# Fitting a nanobody to a BLUF domain-containing protein

Let's begin with the surface our nanobody covers: a largely helical patch, bordered by strand and loop residues, on a BLUF domain-containing protein from Brevundimonas variabilis.

Here is the target: MATELLRVVYRSRSTLHSDNVEELDKIFKKAHANNRRDKLTGCLAHPDGYFVQVIEGEKYKVQALMGRLALDNRHAEIATIGQWLTPSRLFSGWAMARPDLTPLSLQSLRMIKEVGCGSQITAIMLTLVEKSVGFYSLV

And here is the starting nanobody: QVQLQESGGGLVQPGGSLRLSCAASGSTEGVLFYGWYRQPPGKQREWVATILESGRLLYADSVKGRFAISRDNAKNTVYLQMNDLKPEDTAVYYCNAFAGGRNSWGQGTQVTVSS

A model of the two together, with the target as the first chain:
């Protein structure tokens, strides 16, 4: 029996104002709690009025999460920009990592609008999380 | 300002192997990741593999278990070892580097898998 996981990268347009720190924190805390329950790992960022998330875990759990996200009115225009079966996690220490966004990292994440950008966005987000030193970040 | 030059393409029979090389020069210290893409005849360019600054490896589903990306930091060279090649692997292969929020691309090298 193969222990393959599903990894999805999606983007969406945020319906939240970028300075609504309280609501952004609620989104992150809920995502973190749900991911711990469902054994999901990933990374969530809010660059320039968009959400971008990498999420990985058991296939049906990832698909169920995508269904719930489609009904969440805190974002719209959800688009899958990458999807893979994978034998291992990239974000195994993080139920939901939240990378620090610098001007350079924001510039890099603007690629989220390009066709076929899922692999590059995954690489960017993983790099940002790996450069964030600390074992207690968001798990 | 990263300059990339691919080599190692050629004609090979199904089941064969090739090793592609990508020599990187210029401002390579700011590169976050290198990758390989390919463009099959009459199709859009598609992602193949990525190697992060950390050494972490990512692969497209279609090449897992057959292709291996690696790099030699002393030579500033990225490799793609391609094994068990199939006709559908026929494409122009491009090396890619991502730095400073921008992609850099090589000129491409042709790989042809035919019986």
């Amino acid at each position: 029996m193969a222990t393959e996981l599903l990894r999805v990268v999606y983007r969406s347009r945020s319906t939240l104002h970028s300075d609504n720190v309280e609501e952004l924190d609620k989104i992150f805390k809920k995502a973190h709690a749900n991911n711990r329950r469902d054994k999901l790992t990933g990374c969530l960022a809010h660059p320039d009025g968009y959400f971008v998330q990498v999420i990985e875990g058991e296939k049906y759990k990832v698909q169920a999460l995508m269904g719930r996200l489609a009904l969440d009115n805190r974002h719209a225009e959800i688009a899958t920009i990458g999807q893979w079966l994978t034998p291992s996690r990239l974000f195994s220490g993080w139920a939901m990592a939240r990378p620090d966004l610098t001007p350079l990292s924001l510039q890099s994440l603007r690629m989220i609008k390009e066709v076929g950008c899922g692999s590059q966005i995954t690489a960017i987000m993983l790099t940002l999380v790996e450069k964030s030193v600390g074992f207690y970040s968001l798990v | 300002q990263v300059q990339l030059q691919e080599s190692g393409g050629g004609l090979v029979q199904p089941g064969g192997s090739l090793r592609l090389s990508c020599a990187a020069s210029g401002s390579t210290e700011g590169v976050l990741f290198y990758g390989w893409y390919r463009q099959p005849p009459g199709k859009q360019r598609e992602w193949v593999a990525t190697i992060l600054e950390s050494g972490r490896l990512l692969y497209a589903d279609s090449v897992k278990g057959r292709f291996a990306i690696s790099r030699d930091n002393a030579k500033n060279t990225v490799y793609l070892q391609m094994n068990d090649l199939k006709p559908e692997d026929t494409a122009v292969y491009y090396c890619n580097a991502f730095a400073g929020g921008r992609n850099s691309w090589g000129q491409g090298t042709q790989v042809t898998v035919s019986s």

We number each chain sequentially, without an antibody numbering scheme. Every structure and binding outcome here is a prediction, with no experimental measurement behind it.

At the start, binder Phe33, Leu52 and Leu58 gather around target Ala123, while binder Glu53 and Arg56 form salt bridges with target Lys131 and Glu130, respectively. Each trial modifies the best design so far, which we call the reference, and a substitution carries forward only when its trial beats that reference.

## The CDR3 edge

In trial 1, when it comes to Gly101Tyr, predicted binding stays about where it was. The glycine only brushes target Leu104, Gln107 and Ser108, whereas tyrosine rests against Leu104, Ser105 and Ser108. Binder Phe98 also trades target Ser108 for Ile112. The added contact brings no clear benefit, so we keep glycine.

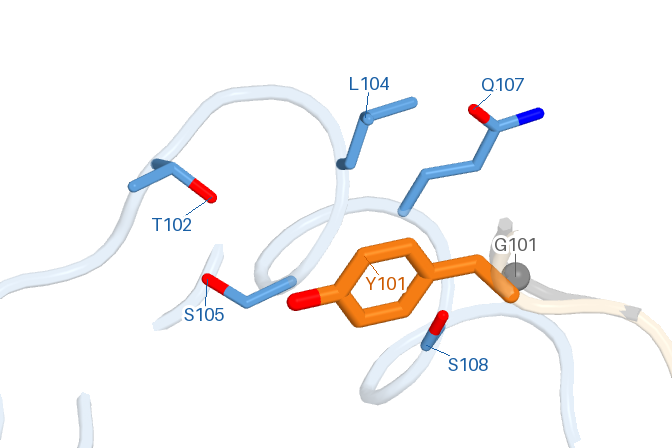
Gly101Tyr near target Leu104, Ser105 and Ser108, with the old residue gray, the new one orange and the target's residues blue. In every panel, a dashed line is a polar contact in that particular model; the discussion ignores those that don't recur across predictions.

## The loops around the target helix

Trial 2 applies Leu52Phe and Glu53Ile, yielding a far looser predicted binder. In the reference, the leucine lies against target Ala123 and Leu126, and the glutamate pairs with Lys131. The variant cannot be placed reliably; added bulk, lost charge or both may be responsible.

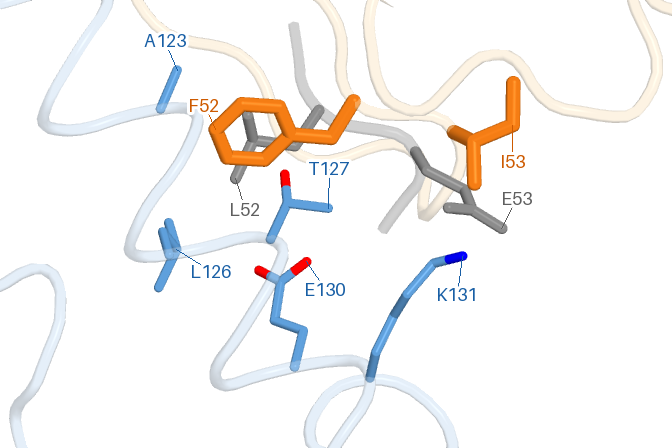
Leu52Phe and Glu53Ile beside target Ala123, Leu126 and Lys131.

Here's the takeaway for trial 3, Leu32Glu with Phe98Val: predicted binding deteriorates sharply. The leucine meets target Thr127, and the phenylalanine spans Ser108 and Ile124. We plausibly lose hydrophobic contact at both sites, though the new arrangement is uncertain.

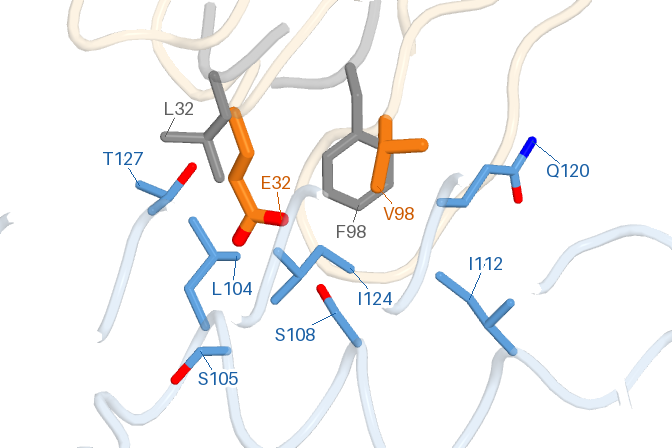
Leu32Glu and Phe98Val with target Ser108, Ile124 and Thr127.

Now, with Leu32Gly and Thr50Ser in trial 4, modelled binding gets much worse. Glycine removes the side chain lying on target Thr127, and serine trims a residue that grazes Ala123. No dependable pose emerges, and we can't separate the two effects.

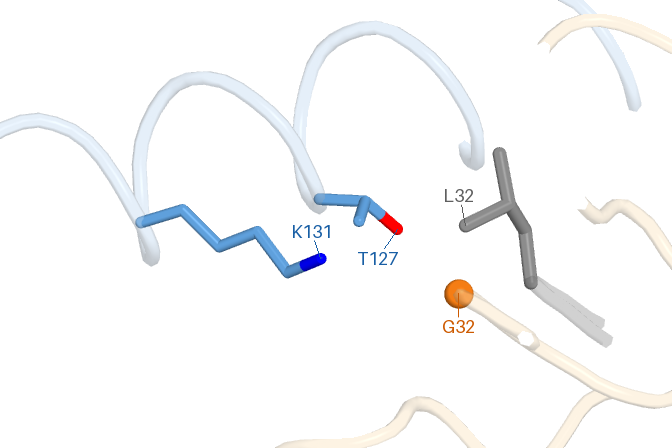
Leu32Gly near target Thr127 and Lys131.

Ser54Tyr and Asn103Gln, applied in trial 5, yield a much weaker predicted binder. The original residues hydrogen-bond to target Glu130 and Gln120, respectively. Both replacements can form hydrogen bonds, but their longer reach may not suit those partners; their actual placement is unresolved.

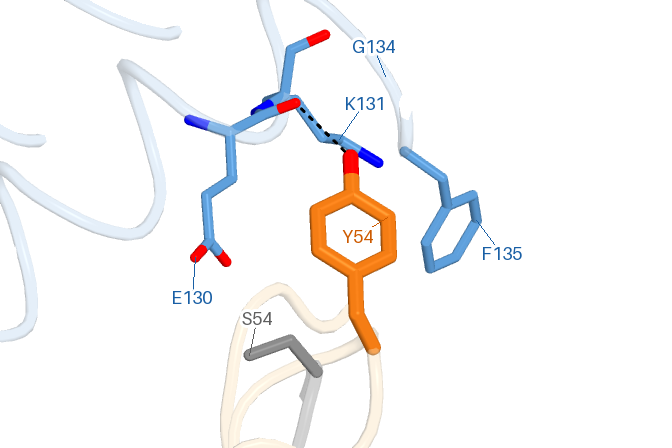
Ser54Tyr near target Glu130, Lys131 and Phe135.

The takeaway for trial 6, Ser54Tyr with Leu58Phe: computed binding falls steeply. We replace the serine bonded to target Glu130 and put a rigid ring where leucine meets Leu90 and Ala123. Crowding is possible, but we have no trustworthy pose to confirm it.

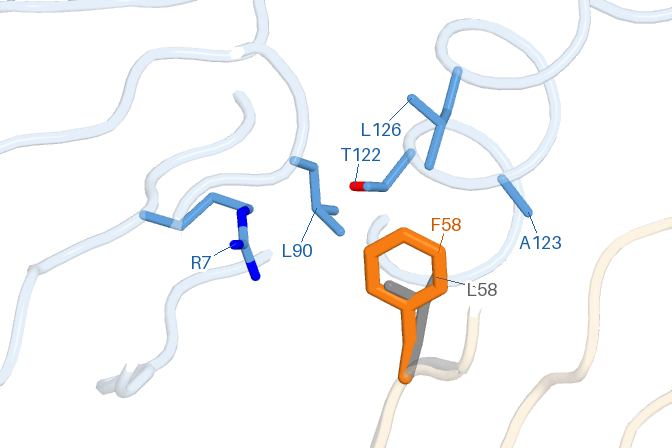
Leu58Phe laid onto the reference pose, near target Leu90, Thr122 and Ala123.

When it comes to Ser54Arg alone, in trial 7, predicted binding gets worse. You might expect arginine to pair with target Glu130, yet the variant finds no convincing position. That suggests serine's short hydrogen-bonding side chain matters more here than an opposite charge.

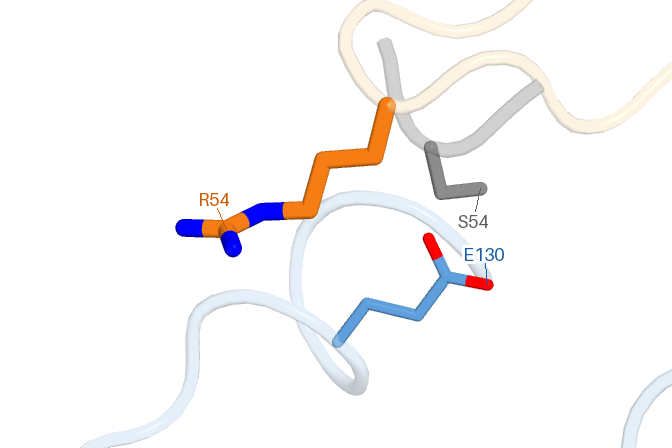
Ser54Arg beside target Glu130.

Trial 8 applies Leu52Tyr and yields a far looser binder in the model. Leucine offers a compact, nonpolar surface to target Ala123 and Leu126. Tyrosine's contacts are uncertain, but its ring and hydroxyl may be too much for that space.

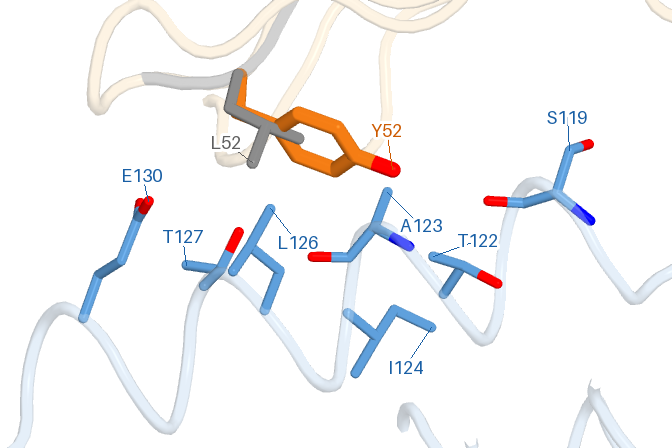
Leu52Tyr laid onto the reference pose, near target Ala123 and Leu126.

Here's the result for trial 9, Phe33Leu with Glu53Asp: predicted binding deteriorates. The ring covers target Gln120, Ala123 and Ile124, while the glutamate reaches Lys131. Both replacements are smaller and may fall short, although we can't locate them with confidence.

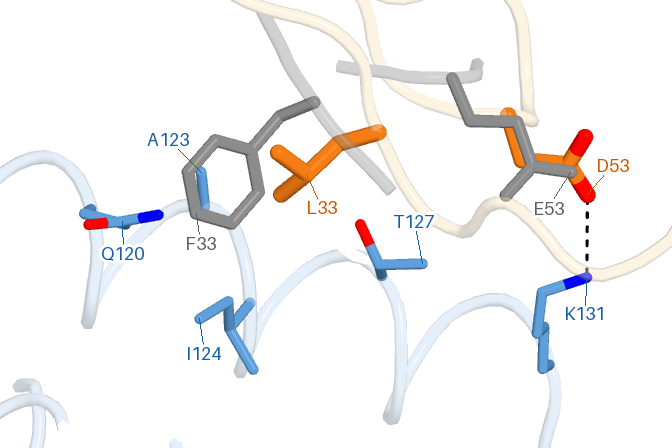
Phe33Leu and Glu53Asp with target Gln120, Ile124 and Lys131.

Now, for Ser54Ile and Phe98Tyr in trial 10, expected binding gets much worse. One substitution removes the hydroxyl bonded to target Glu130; the other adds a hydroxyl to the ring against Ser108 and Ile124. The complex is poorly defined, and either change in polarity could contribute.

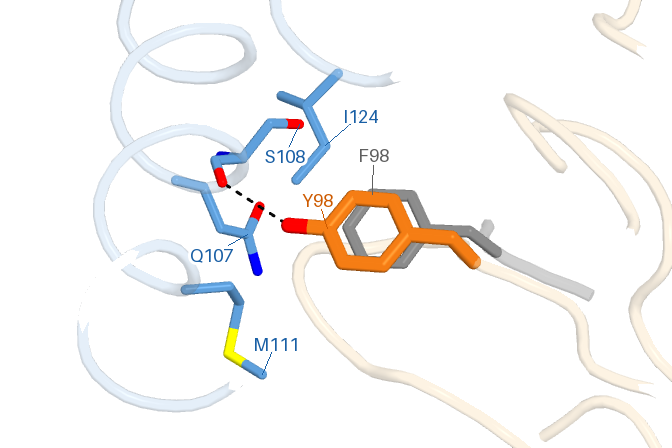
Phe98Tyr among target Ser108, Met111 and Ile124.

Glu53Pro and Ser54Leu, applied in trial 11, yield far weaker predicted binding. Neither new side chain can reproduce the salt bridge to target Lys131 or the hydrogen bond to Glu130. Proline may also distort the loop, though no reliable structure shows this.

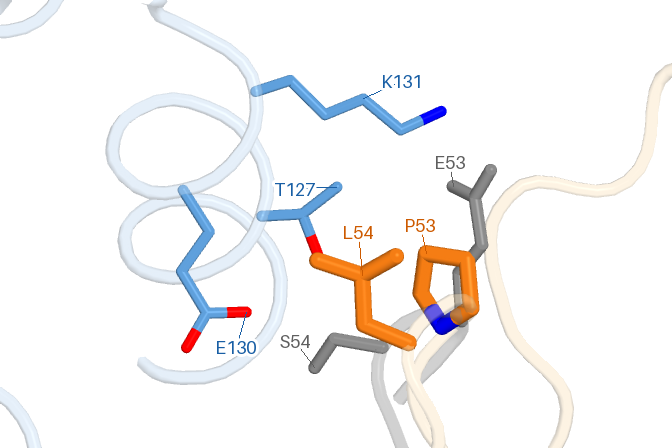
Glu53Pro and Ser54Leu near target Glu130 and Lys131.

The takeaway for Leu52Trp, trial 12: modelled binding deteriorates greatly. Leucine's fit against target Ala123 and Leu126 gives way to an uncertain pose. Together with tyrosine, and less directly phenylalanine, this suggests there is little room for an aromatic ring.

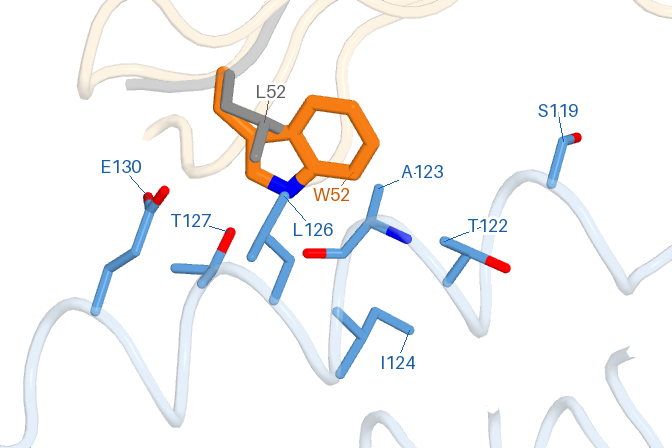
Leu52Trp laid onto the reference pose, near target Ala123, Leu126 and Thr127.

## The far side of CDR2

When it comes to Leu58Met, in trial 13, predicted binding gets far better. Leucine touches target Leu90 and Ala123; methionine keeps Leu90 and settles against Ser119 and Thr122. Its flexible, unbranched chain probably follows this surface more closely. This design becomes the reference.

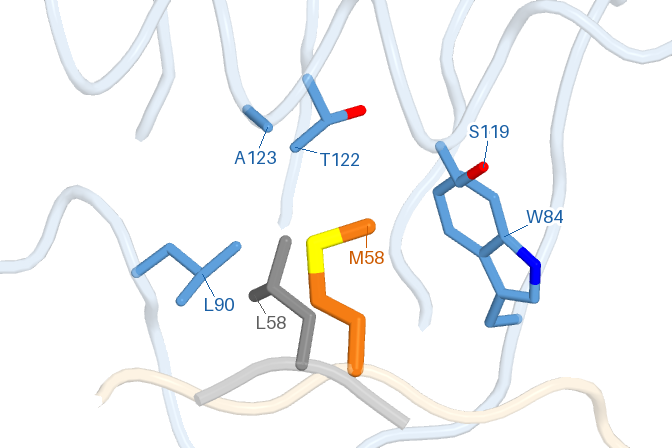
Leu58Met among target Leu90, Ser119 and Thr122.

Leu57Thr, applied to this binder in trial 14, yields predicted binding roughly equal to the reference. Leucine has no persistent target contact, and threonine only skims target Leu90, so little seems to be at stake. Leucine stays.

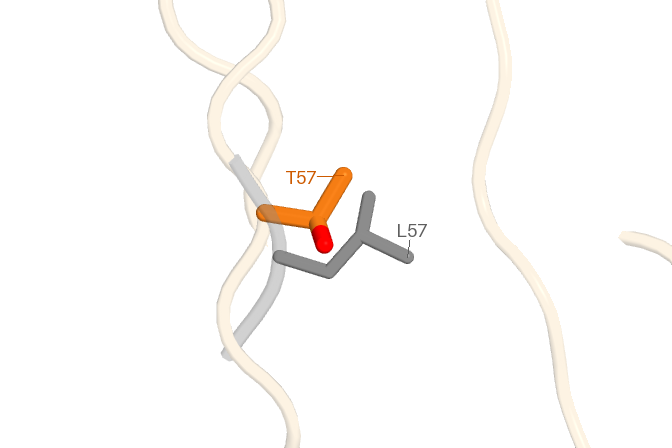
Leu57Thr, with no target residue close enough to be drawn.

## Between CDR2 and CDR3

Here's the takeaway for Phe98Leu, trial 15: predicted binding drops sharply. In the current reference, the ring spans target Ser108, Met111 and Ile124, whereas leucine reaches only Ile124. Being hydrophobic apparently isn't enough without the ring's breadth.

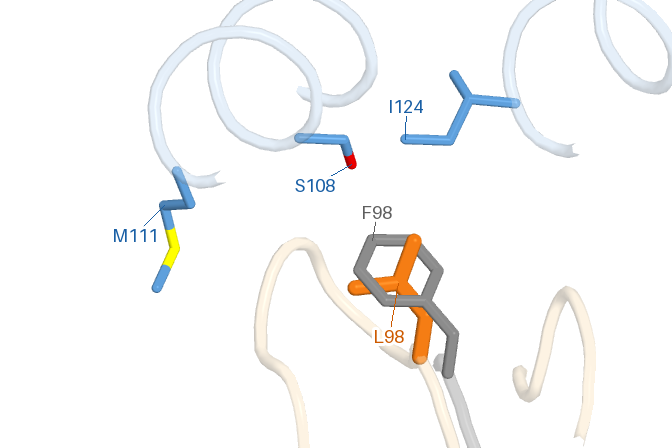
Phe98Leu with target Ser108, Met111 and Ile124.

Now, with Arg56Pro and Tyr59Asn in trial 16, computed binding gets better. Proline keeps arginine's contact with target Leu126 but gives up the Glu130 salt bridge, along with the packing and backbone hydrogen bond at Leu90. Asparagine brushes target Trp84, where tyrosine has no steady partner.

Elsewhere, binder Thr50 gains a hydrogen bond to target Ser119, binder Met58 meets target Ala123, and binder Asp61 rests on target Leu85. Closer seating may outweigh the losses, but we can't credit either substitution alone. Both enter the reference.

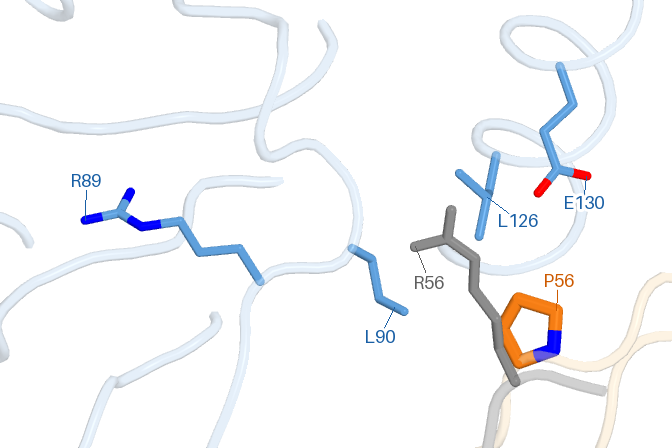
Arg56Pro near target Leu90, Leu126 and Glu130.

Pro56Trp, applied in trial 17, yields a far looser predicted binder. Proline sits against target Leu126, while the tryptophan variant has no well-defined placement. Since the long arginine is accommodated here, the trouble may be tryptophan's rigid bulk or an altered loop shape.

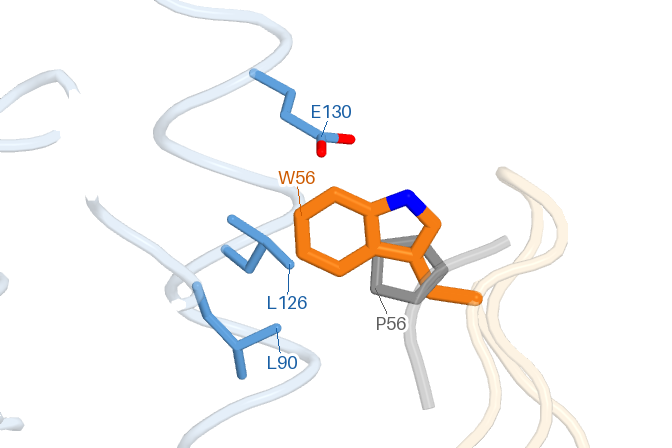
Pro56Trp near target Leu90, Leu126 and Glu130.

The takeaway for Gly101Ser, trial 18: predicted binding deteriorates. Glycine lightly touches target Leu104, Ser108 and Met111; serine contacts Gln107 and hydrogen-bonds to Ser108. However, binder Thr50 loses its bond to target Ser119, so a local gain may cost us the fit elsewhere. The reference stands.

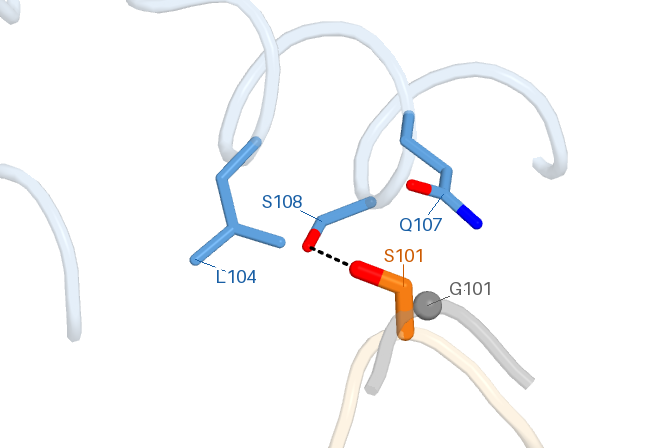
Gly101Ser beside target Leu104, Gln107 and Ser108.

## The whole interface

Our best design carries Arg56Pro, Leu58Met and Tyr59Asn. It is predicted to bind far better than the start, with a confidently modelled interface.

Here is its sequence: QVQLQESGGGLVQPGGSLRLSCAASGSTEGVLFYGWYRQPPGKQREWVATILESGPLMNADSVKGRFAISRDNAKNTVYLQMNDLKPEDTAVYYCNAFAGGRNSWGQGTQVTVSS

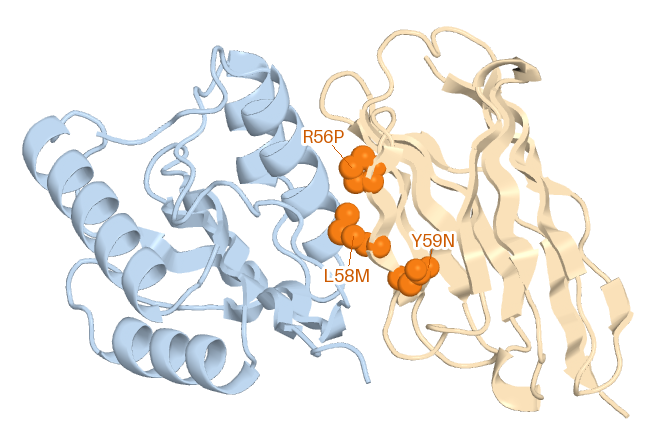
The final complex, with the target pale blue, the binder pale orange and the side chains that differ from the start as orange spheres.

So what does this target want? The predictions favor a fitted hydrophobic cluster around target Ala123, made of the binder's aromatic Phe33, compact Leu52 and flexible Met58. Alongside it, they favor the broad ring of binder Phe98 over target Ile124, and binder Pro56 and Asn59 as a pair.

Hydrogen bonds surround that cluster. The binder's small Ser54 bonds to target Glu130, its Tyr37 and Asn103 to target Gln120, its Trp47 and Thr50 to target Ser119, and its Asp61 to the backbone of target Leu85, though only Ser54 is tested on its own.

On the binder, the predictions argue against aromatics at 52, larger residues at 54, tryptophan at 56, a smaller side chain at 98 and serine at 101. Above all, they favor side chains that fit the interface as a whole, even at the price of a salt bridge.